A tyrosine on one strand of the target, a DUF397 domain-containing protein from Jiangella, lay where all three binding loops of a nanobody converged.

Target sequence: MSGQRTPDACPVKWCDETPADHFGRHRQYVGEVQFDGRQPVTSIHVGLEAPQDAARPVLVVTVAAARPSRYQAAELSWEQADELAAMLTGAGKRWRA

Starting nanobody, numbered sequentially along the chain: DVQLVESGGGLVQAGGSLRVSCAASGRTSSIRPMGWFRQAPGKEREFVAAILLSPNITYYADSVKGRFTISRDSAKNTVYLQMNSLKPEDTAVYYCAADSSRELDFESEPDEYEYWGQGTQVTVSS

Modelled complex:
Amino acid sequence: MSGQRTPDACPVKWCDETPADHFGRHRQYVGEVQFDGRQPVTSIHVGLEAPQDAARPVLVVTVAAARPSRYQAAELSWEQADELAAMLTGAGKRWRA
Amino acid sequence: DVQLVESGGGLVQAGGSLRVSCAASGRTSSIRPMGWFRQAPGKEREFVAAILLSPNITYYADSVKGRFTISRDSAKNTVYLQMNSLKPEDTAVYYCAADSSRELDFESEPDEYEYWGQGTQVTVSS
Repeated sequence: MSGQRTPDACPVKWCDETPADHFGRHRQYVGEVQFDGRQPVTSIHVGLEAPQDAARPVLVVTVAAARPSRYQAAELSWEQADELAAMLTGAGKRWRA
Repeated sequence: DVQLVESGGGLVQAGGSLRVSCAASGRTSSIRPMGWFRQAPGKEREFVAAILLSPNITYYADSVKGRFTISRDSAKNTVYLQMNSLKPEDTAVYYCAADSSRELDFESEPDEYEYWGQGTQVTVSS
């Protein structure tokens, strides 16, 4: 049985943002891979986002870099996310030292 | 559309601190990065700091690293620039900028930012 959230929490239960007024976009941090500075890419971030009126999230993968400072983000369908996960897992099983 | 309003500028002595704010209104859910630029008299507009709202990542110009901190207020549609250890060369009009793209070069392409505020004057006396 789900309870009522507090008045100052985001009404969207998967959303990490508090208070609810967070630039009108719901967000959840999923995780990131950090890089050690041997290449321009500094992190690959995975998060969930929903536009202002949607309760159902989409997956967003962001590549961030330094020198120069830039980012690029891609929205993945769940099918694309499953495909990427399978490729990463498969390569790791084959070649992991 | 998106409107940006800066506030918090003023006169401060060298070595002092000041915080400027940028409040966003309108279609704020479209905003991905927000940033600060500054323009001193007779100079071109230069990058100061930027924040990507998701993921929450910050970037700084070398000239302000360690002295300035950009942050966002999770309770408001507002981004702050905390300026510490201020120097006379920090004197400028500070502009807030925002964009909705899924990609941006934060520093070298100020004309890529879609939305701009009107600016707030920061004056650092020696």

Every structure and outcome here was computed rather than measured, with each mutation's effect inferred from how a prediction rated the interface.

That tyrosine was Tyr71, and the binder's Pro33, Leu52, Leu104 and Phe106 packed against it. CDR3 ran alongside it, forming backbone hydrogen bonds with the target's Ser69, Tyr71 and Ala73. Nearby, CDR1 and neighbouring binder residues gathered around a target loop bearing Phe23. Each step was compared with the parent sequence, the best design up to that point.

## Step 1: positions 28 and 52

Changing the binder's threonine 28 and leucine 52 to tyrosine gave a design that ranked far lower. Thr28 had rested on the target's Phe23, and Leu52 on Tyr71. The mutant could not be placed reliably, so crowding by the new rings was only a guess.

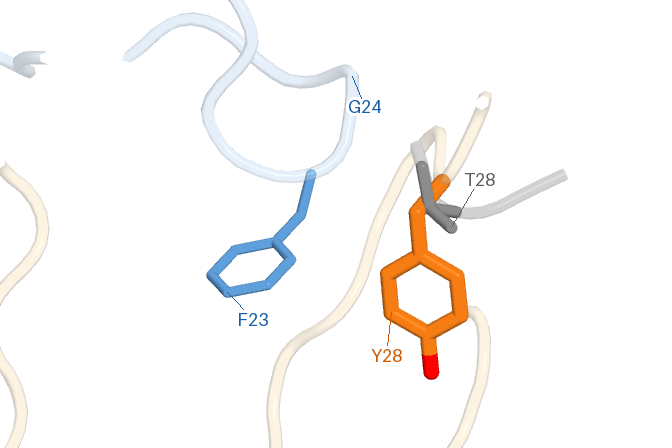
Threonine 28 to tyrosine near Phe23 and Gly24, with the old side chain gray, the new one orange and target residues blue. Dashes in these pictures mark polar contacts in a single prediction; the text follows the consensus of the predictions, so the two can differ.

## Step 2: positions 59 and 103

With tyrosine 59 to glutamate and glutamate 103 to phenylalanine, the design ranked about level, and the parent sequence stayed. Glu59 kept the packing on the target's Ser69 and added a hydrogen bond to it. Phe103 still touched the target's Gln72 but could no longer hydrogen-bond there, so gain and loss may have cancelled.

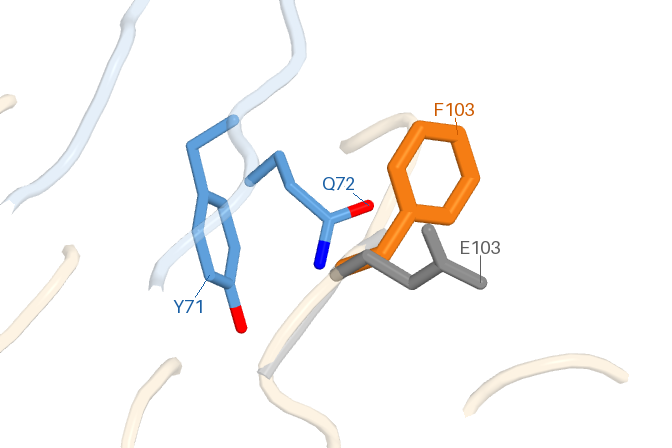
Glutamate 103 to phenylalanine beside the target's Tyr71 and Gln72.

## Step 3: position 52

Leucine 52 to phenylalanine, on its own, ranked lower and left the binding mode uncertain. Both aromatic replacements had now fared poorly here, suggesting that the space against the target's Tyr71 suited a branched aliphatic side chain better than a rigid ring.

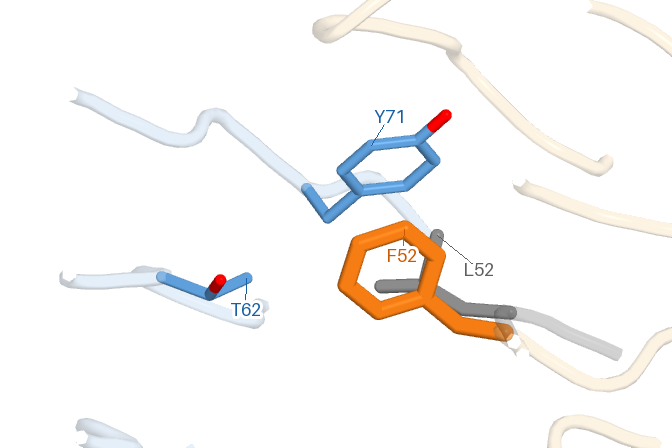
Leucine 52 to phenylalanine near the target's Thr62 and Tyr71.

## Step 4: positions 28 and 29

Threonine 28 to asparagine, paired with serine 29 to arginine, ranked lower. Asn28 lost steady contact with the target's Phe23. Arg29 formed a salt bridge to the target's Asp21 but gave up serine's hydrogen bonds with Phe23 and Arg25. Neighbouring residues found new contacts, yet these apparently did not replace the original grip on the loop.

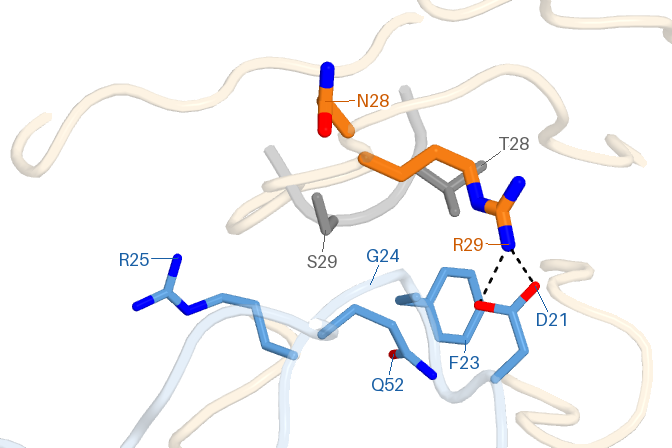
Serine 29 to arginine and threonine 28 to asparagine, with the target's Asp21, Phe23, Gly24 and Arg25.

## Step 5: positions 102 and 103

The ranking hardly moved with arginine 102 to histidine and glutamate 103 to aspartate, and neither was kept. His102 preserved the backbone bond to the target's Ala73 and traded a salt bridge with Glu75 for a hydrogen bond. Asp103 held on to the target's Gln72 and added a salt bridge to Arg70, without net benefit.

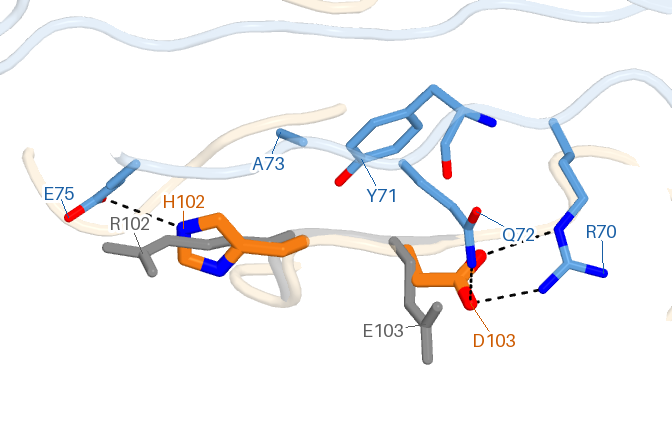
Arginine 102 to histidine and glutamate 103 to aspartate, along the target's Arg70 to Glu75.

## Step 6: position 107

Glutamate 107 to tyrosine ranked far lower. The glutamate had hydrogen-bonded to the target's Ser69, whereas the mutant had no dependable placement. Losing the charge or adding bulk could have been responsible; the contacts could not say which.

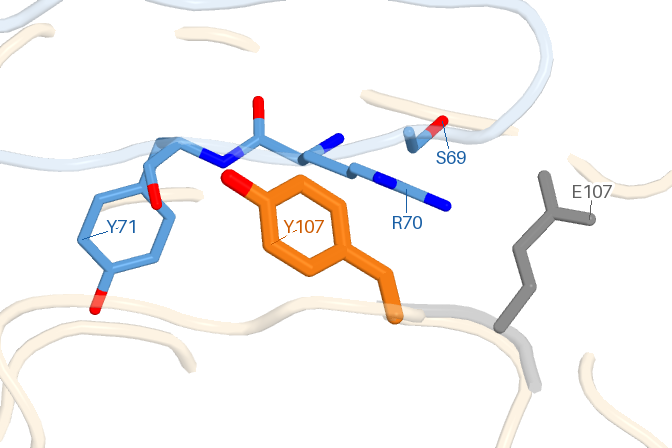
Glutamate 107 to tyrosine near the target's Ser69, Arg70 and Tyr71.

## Step 7: position 106

After phenylalanine 106 to tyrosine, the design ranked far lower, with no convincing complex. Phe106 had packed across the target's Ser69, Arg70 and Tyr71. Tyrosine adds only a hydroxyl, but that group can be costly in a snug spot without a hydrogen-bonding partner, which may have applied here.

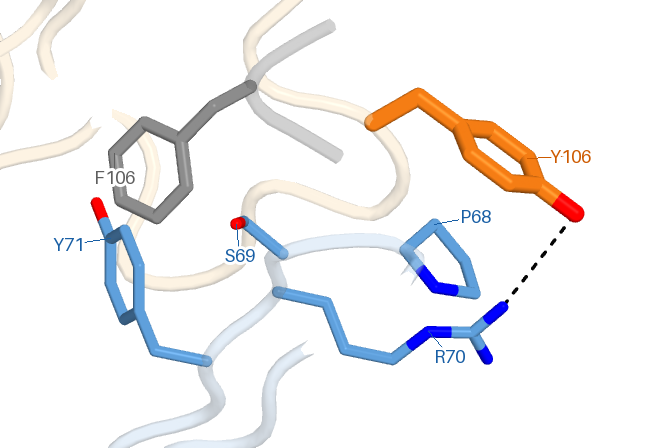
Phenylalanine 106 to tyrosine beside the target's Pro68 to Tyr71.

## Step 8: positions 52 and 54

Combining leucine 52 to phenylalanine with serine 54 to arginine ranked far lower, and the pose was unresolved. Ser54 had touched the target's Arg27 and hydrogen-bonded to Glu49. The drop exceeded that for Phe52 alone, perhaps because a long, positive side chain fitted badly beside Arg27.

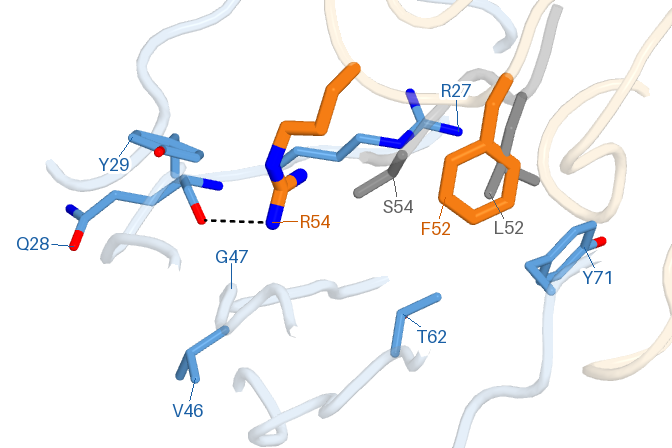
Serine 54 to arginine and leucine 52 to phenylalanine, with the target's Arg27, Thr62 and Tyr71.

## Step 9: positions 29 and 55

Serine 29 to histidine together with proline 55 to serine ranked lower. His29 retained the contacts with the target's Phe23 loop. Ser55 still touched the target's His45 but no longer Thr62, and the binder's Ser54 lost both Arg27 and Glu49. The cost could not be assigned to either mutation.

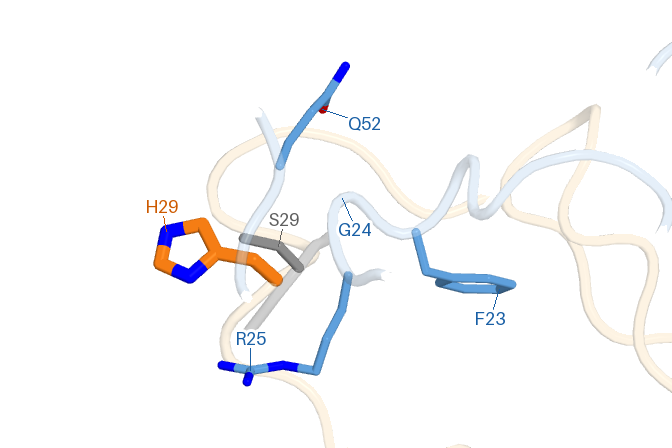
Serine 29 to histidine near the target's Phe23, Gly24 and Arg25.

## Step 10: positions 59 and 104

Tyrosine 59 to phenylalanine with leucine 104 to methionine ranked higher, and this became the parent sequence. Tyr59 had packed only on the target's Ser69, while Phe59 also reached Ala64 and Arg70. Met104 kept leucine's backbone bond and packing with Tyr71, and the binder's Arg102 gained a salt bridge to Glu49. Shedding the hydroxyl may have let the ring settle closer, though the mutations were not separated.

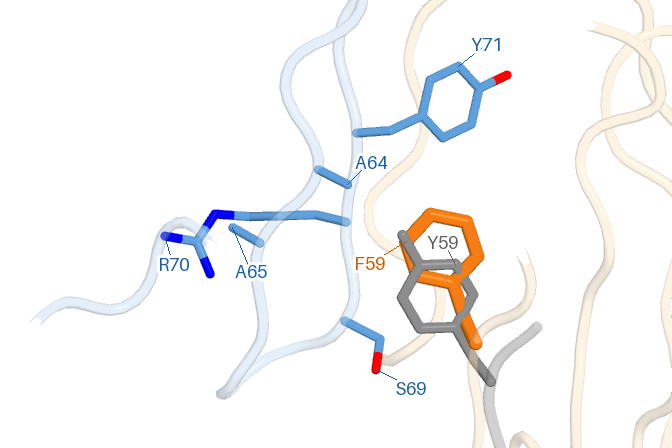
Tyrosine 59 to phenylalanine among the target's Ala64, Ser69 and Arg70.

## Step 11: positions 102 and 106

The design carrying arginine 102 to isoleucine and phenylalanine 106 to tyrosine ranked lower. Ile102 kept the backbone bond to the target's Ala73 but offered nothing polar to Glu49 or Glu75. Tyr106 lost its packing on the target's Arg70 and, having already fared badly alone, might have explained the drop by itself.

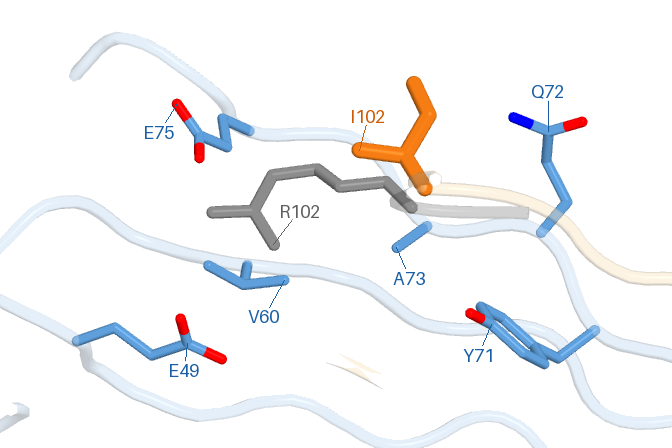
Arginine 102 to isoleucine near the target's Glu49, Ala73 and Glu75.

## Step 12: position 104

Methionine 104 to serine left the ranking essentially unchanged and was not adopted. Serine made the same backbone bond to the target's Tyr71 and still packed against it, so a long hydrophobic side chain seemed unnecessary here.

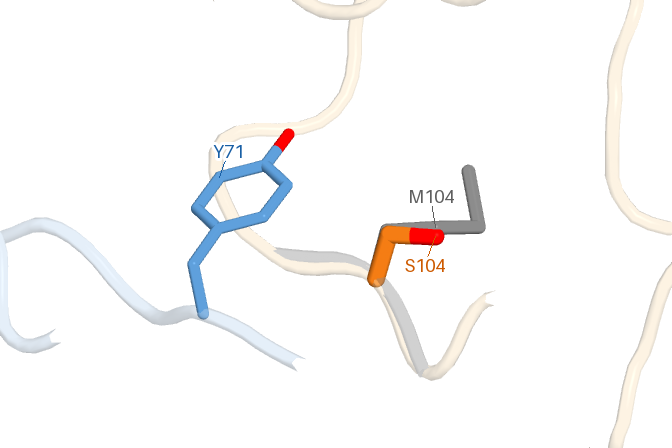
Methionine 104 to serine beside the target's Tyr71.

## Step 13: positions 59 and 104

Returning phenylalanine 59 to tyrosine while changing methionine 104 to glycine ranked far lower. Both old residues had packed on the target's Ala64–Tyr71 stretch, but the mutant found no reliable pose. It differed from the starting nanobody only by Gly104, which pointed to glycine's flexibility or missing side chain as a liability.

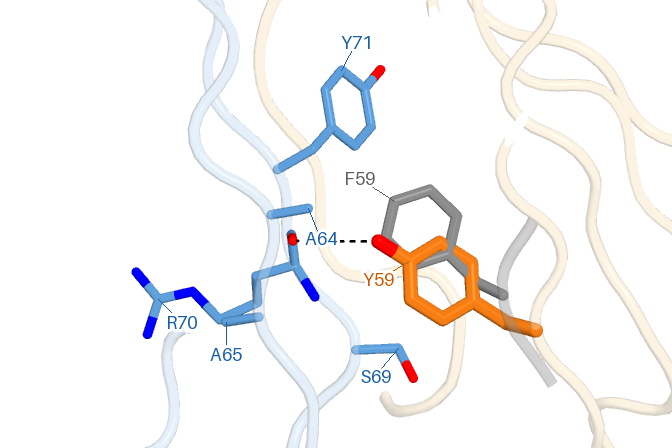
Phenylalanine 59 to tyrosine near the target's Ala64, Ser69 and Arg70.

## Step 14: positions 28 and 55

Threonine 28 to serine plus proline 55 to isoleucine ranked lower. Position 28 only grazed the target's Phe23 before and after, and Ile55 packed on His45 and Thr62 as proline had. The binder's Arg102 lost its salt bridge to Glu49, but the contacts otherwise explained little.

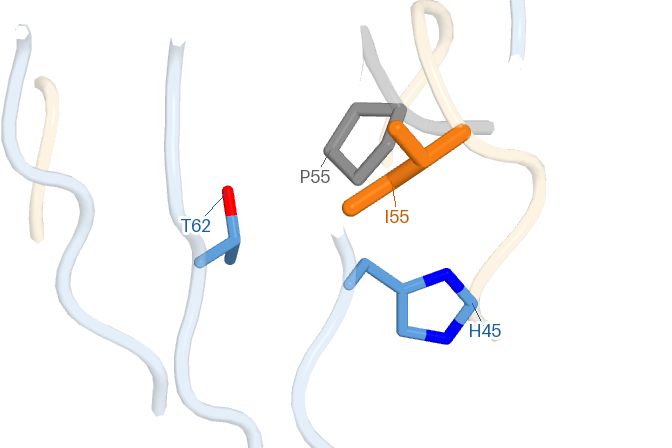
Proline 55 to isoleucine against the target's His45 and Thr62.

## Step 15: positions 56 and 102

With asparagine 56 to arginine and arginine 102 to tyrosine, the design ranked higher and took over as the parent sequence. Asn56 had made no lasting contact, whereas Arg56 formed a salt bridge with the target's Glu17. Tyr102 gave up arginine's salt bridges but hydrogen-bonded to the target's Glu75 and stayed on Ala73. The binder's Ala24 and Thr28 also gained contacts with Phe23. Either mutation, or both, could have helped.

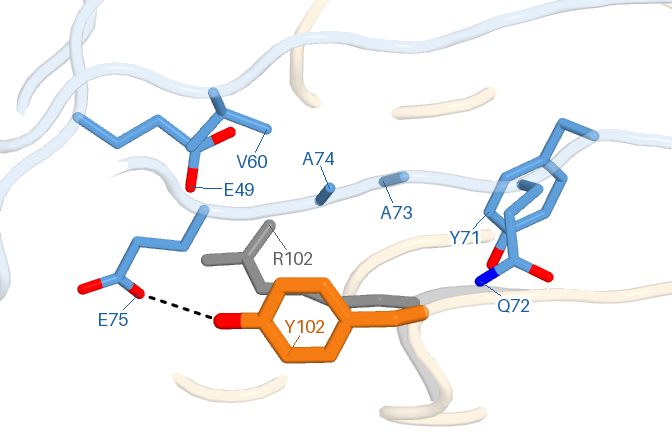
Arginine 102 to tyrosine near the target's Glu49, Ala73 and Glu75.

## Step 16: positions 102 and 104

Reverting tyrosine 102 to arginine, alongside methionine 104 to glycine, ranked lower. Arg102 regained its salt bridge to the target's Glu75 but sat near the like-charged Arg25. Gly104 kept the backbone bond to Tyr71 yet lost the packing that even serine had supplied. Either change might have loosened CDR3.

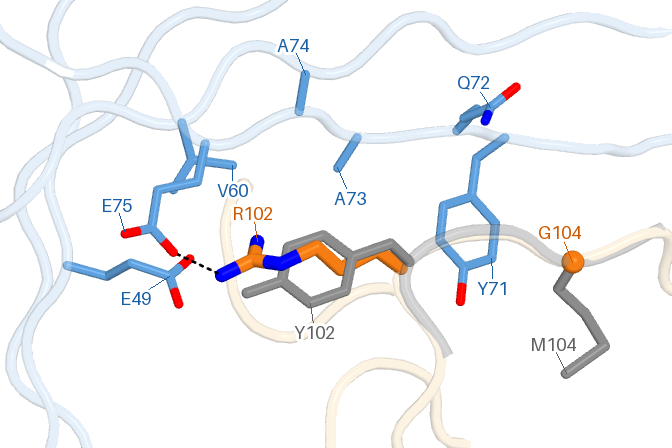
Tyrosine 102 to arginine and methionine 104 to glycine, with the target's Tyr71, Ala73 and Glu75.

## Step 17: position 55

Proline 55 to serine, this time alone, ranked higher and was carried into the parent sequence. Serine touched the target's His45 but not Thr62, and although some other contacts disappeared, the binder's Ser54 gained a hydrogen bond to Arg27. A small, less constrained residue may have let CDR2 adjust. The drop in step 9 might therefore have reflected His29 or the different background.

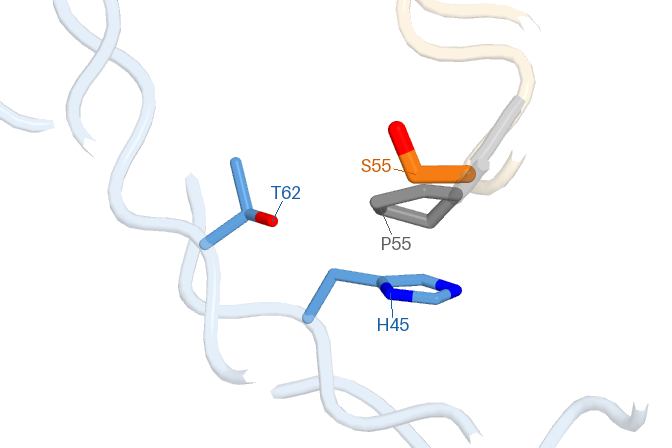
Proline 55 to serine beside the target's His45 and Thr62.

## Step 18: positions 57 and 59

Changing both isoleucine 57 and phenylalanine 59 to leucine ranked far lower. Leu57 scarcely reached the target's Ala64, where isoleucine had packed. Leu59 retained Ser69 but lost Ala64 and Arg70, and the binder's Ser54 lost its bond to Arg27. Together the leucines seemed to cover this surface poorly.

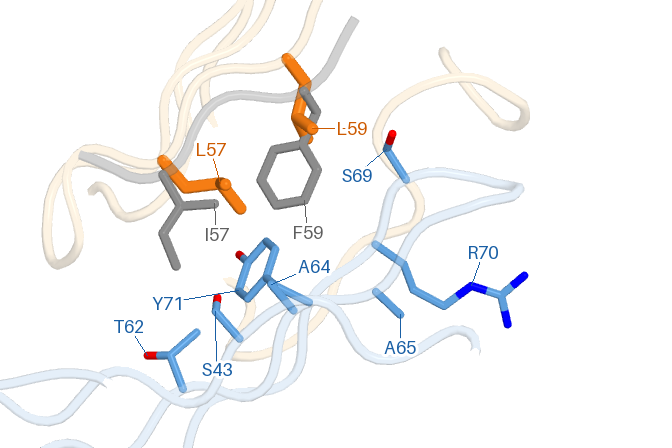
Phenylalanine 59 and isoleucine 57 to leucine, with the target's Ala64, Ser69 and Arg70.

## What the predictions favored

The best design came from step 17, carrying Ser55, Arg56, Phe59, Tyr102 and Met104. It ranked far higher than the start, with a confidently predicted interface.

Final sequence: DVQLVESGGGLVQAGGSLRVSCAASGRTSSIRPMGWFRQAPGKEREFVAAILLSSRITFYADSVKGRFTISRDSAKNTVYLQMNSLKPEDTAVYYCAADSSYEMDFESEPDEYEYWGQGTQVTVSS

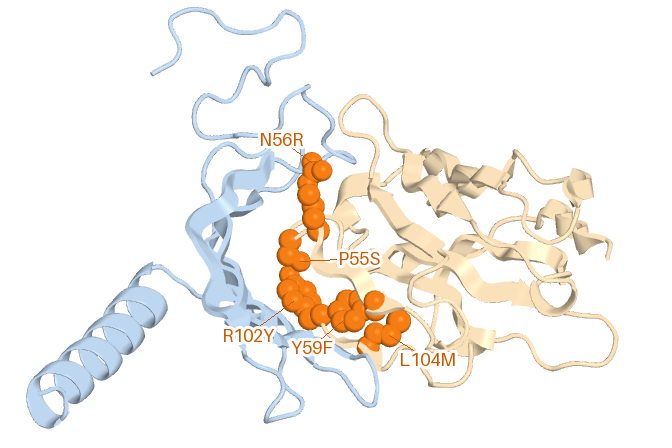
The final complex, with the target pale blue, the binder pale orange and side chains that differ from the start as orange spheres.

The predictions favored a CDR3 whose backbone paired with the target's Ser69, Tyr71 and Ala73, with Leu52 and Phe106 packed against Tyr71. Position 104 accepted leucine, methionine or serine, and position 102 did well with a hydrogen-bond donor facing the target's Glu75.

In CDR2, they favored serines at 54 and 55, with Ile57 and Phe59 covering the target's Ala64. Arg56 opposite the target's Glu17 was promising, although it, Phe59 and Tyr102 each arrived with another mutation. Around the target's Phe23, the small polar Thr28 and Ser29 were never bettered.

The changes to avoid were aromatic rings at 52 and tyrosine at 106 or 107, and probably arginine at 54 and glycine at 104. An added salt bridge was no guarantee of a higher rank; the safer course was to preserve the backbone pairing and close packing around the target's Tyr71 and Phe23.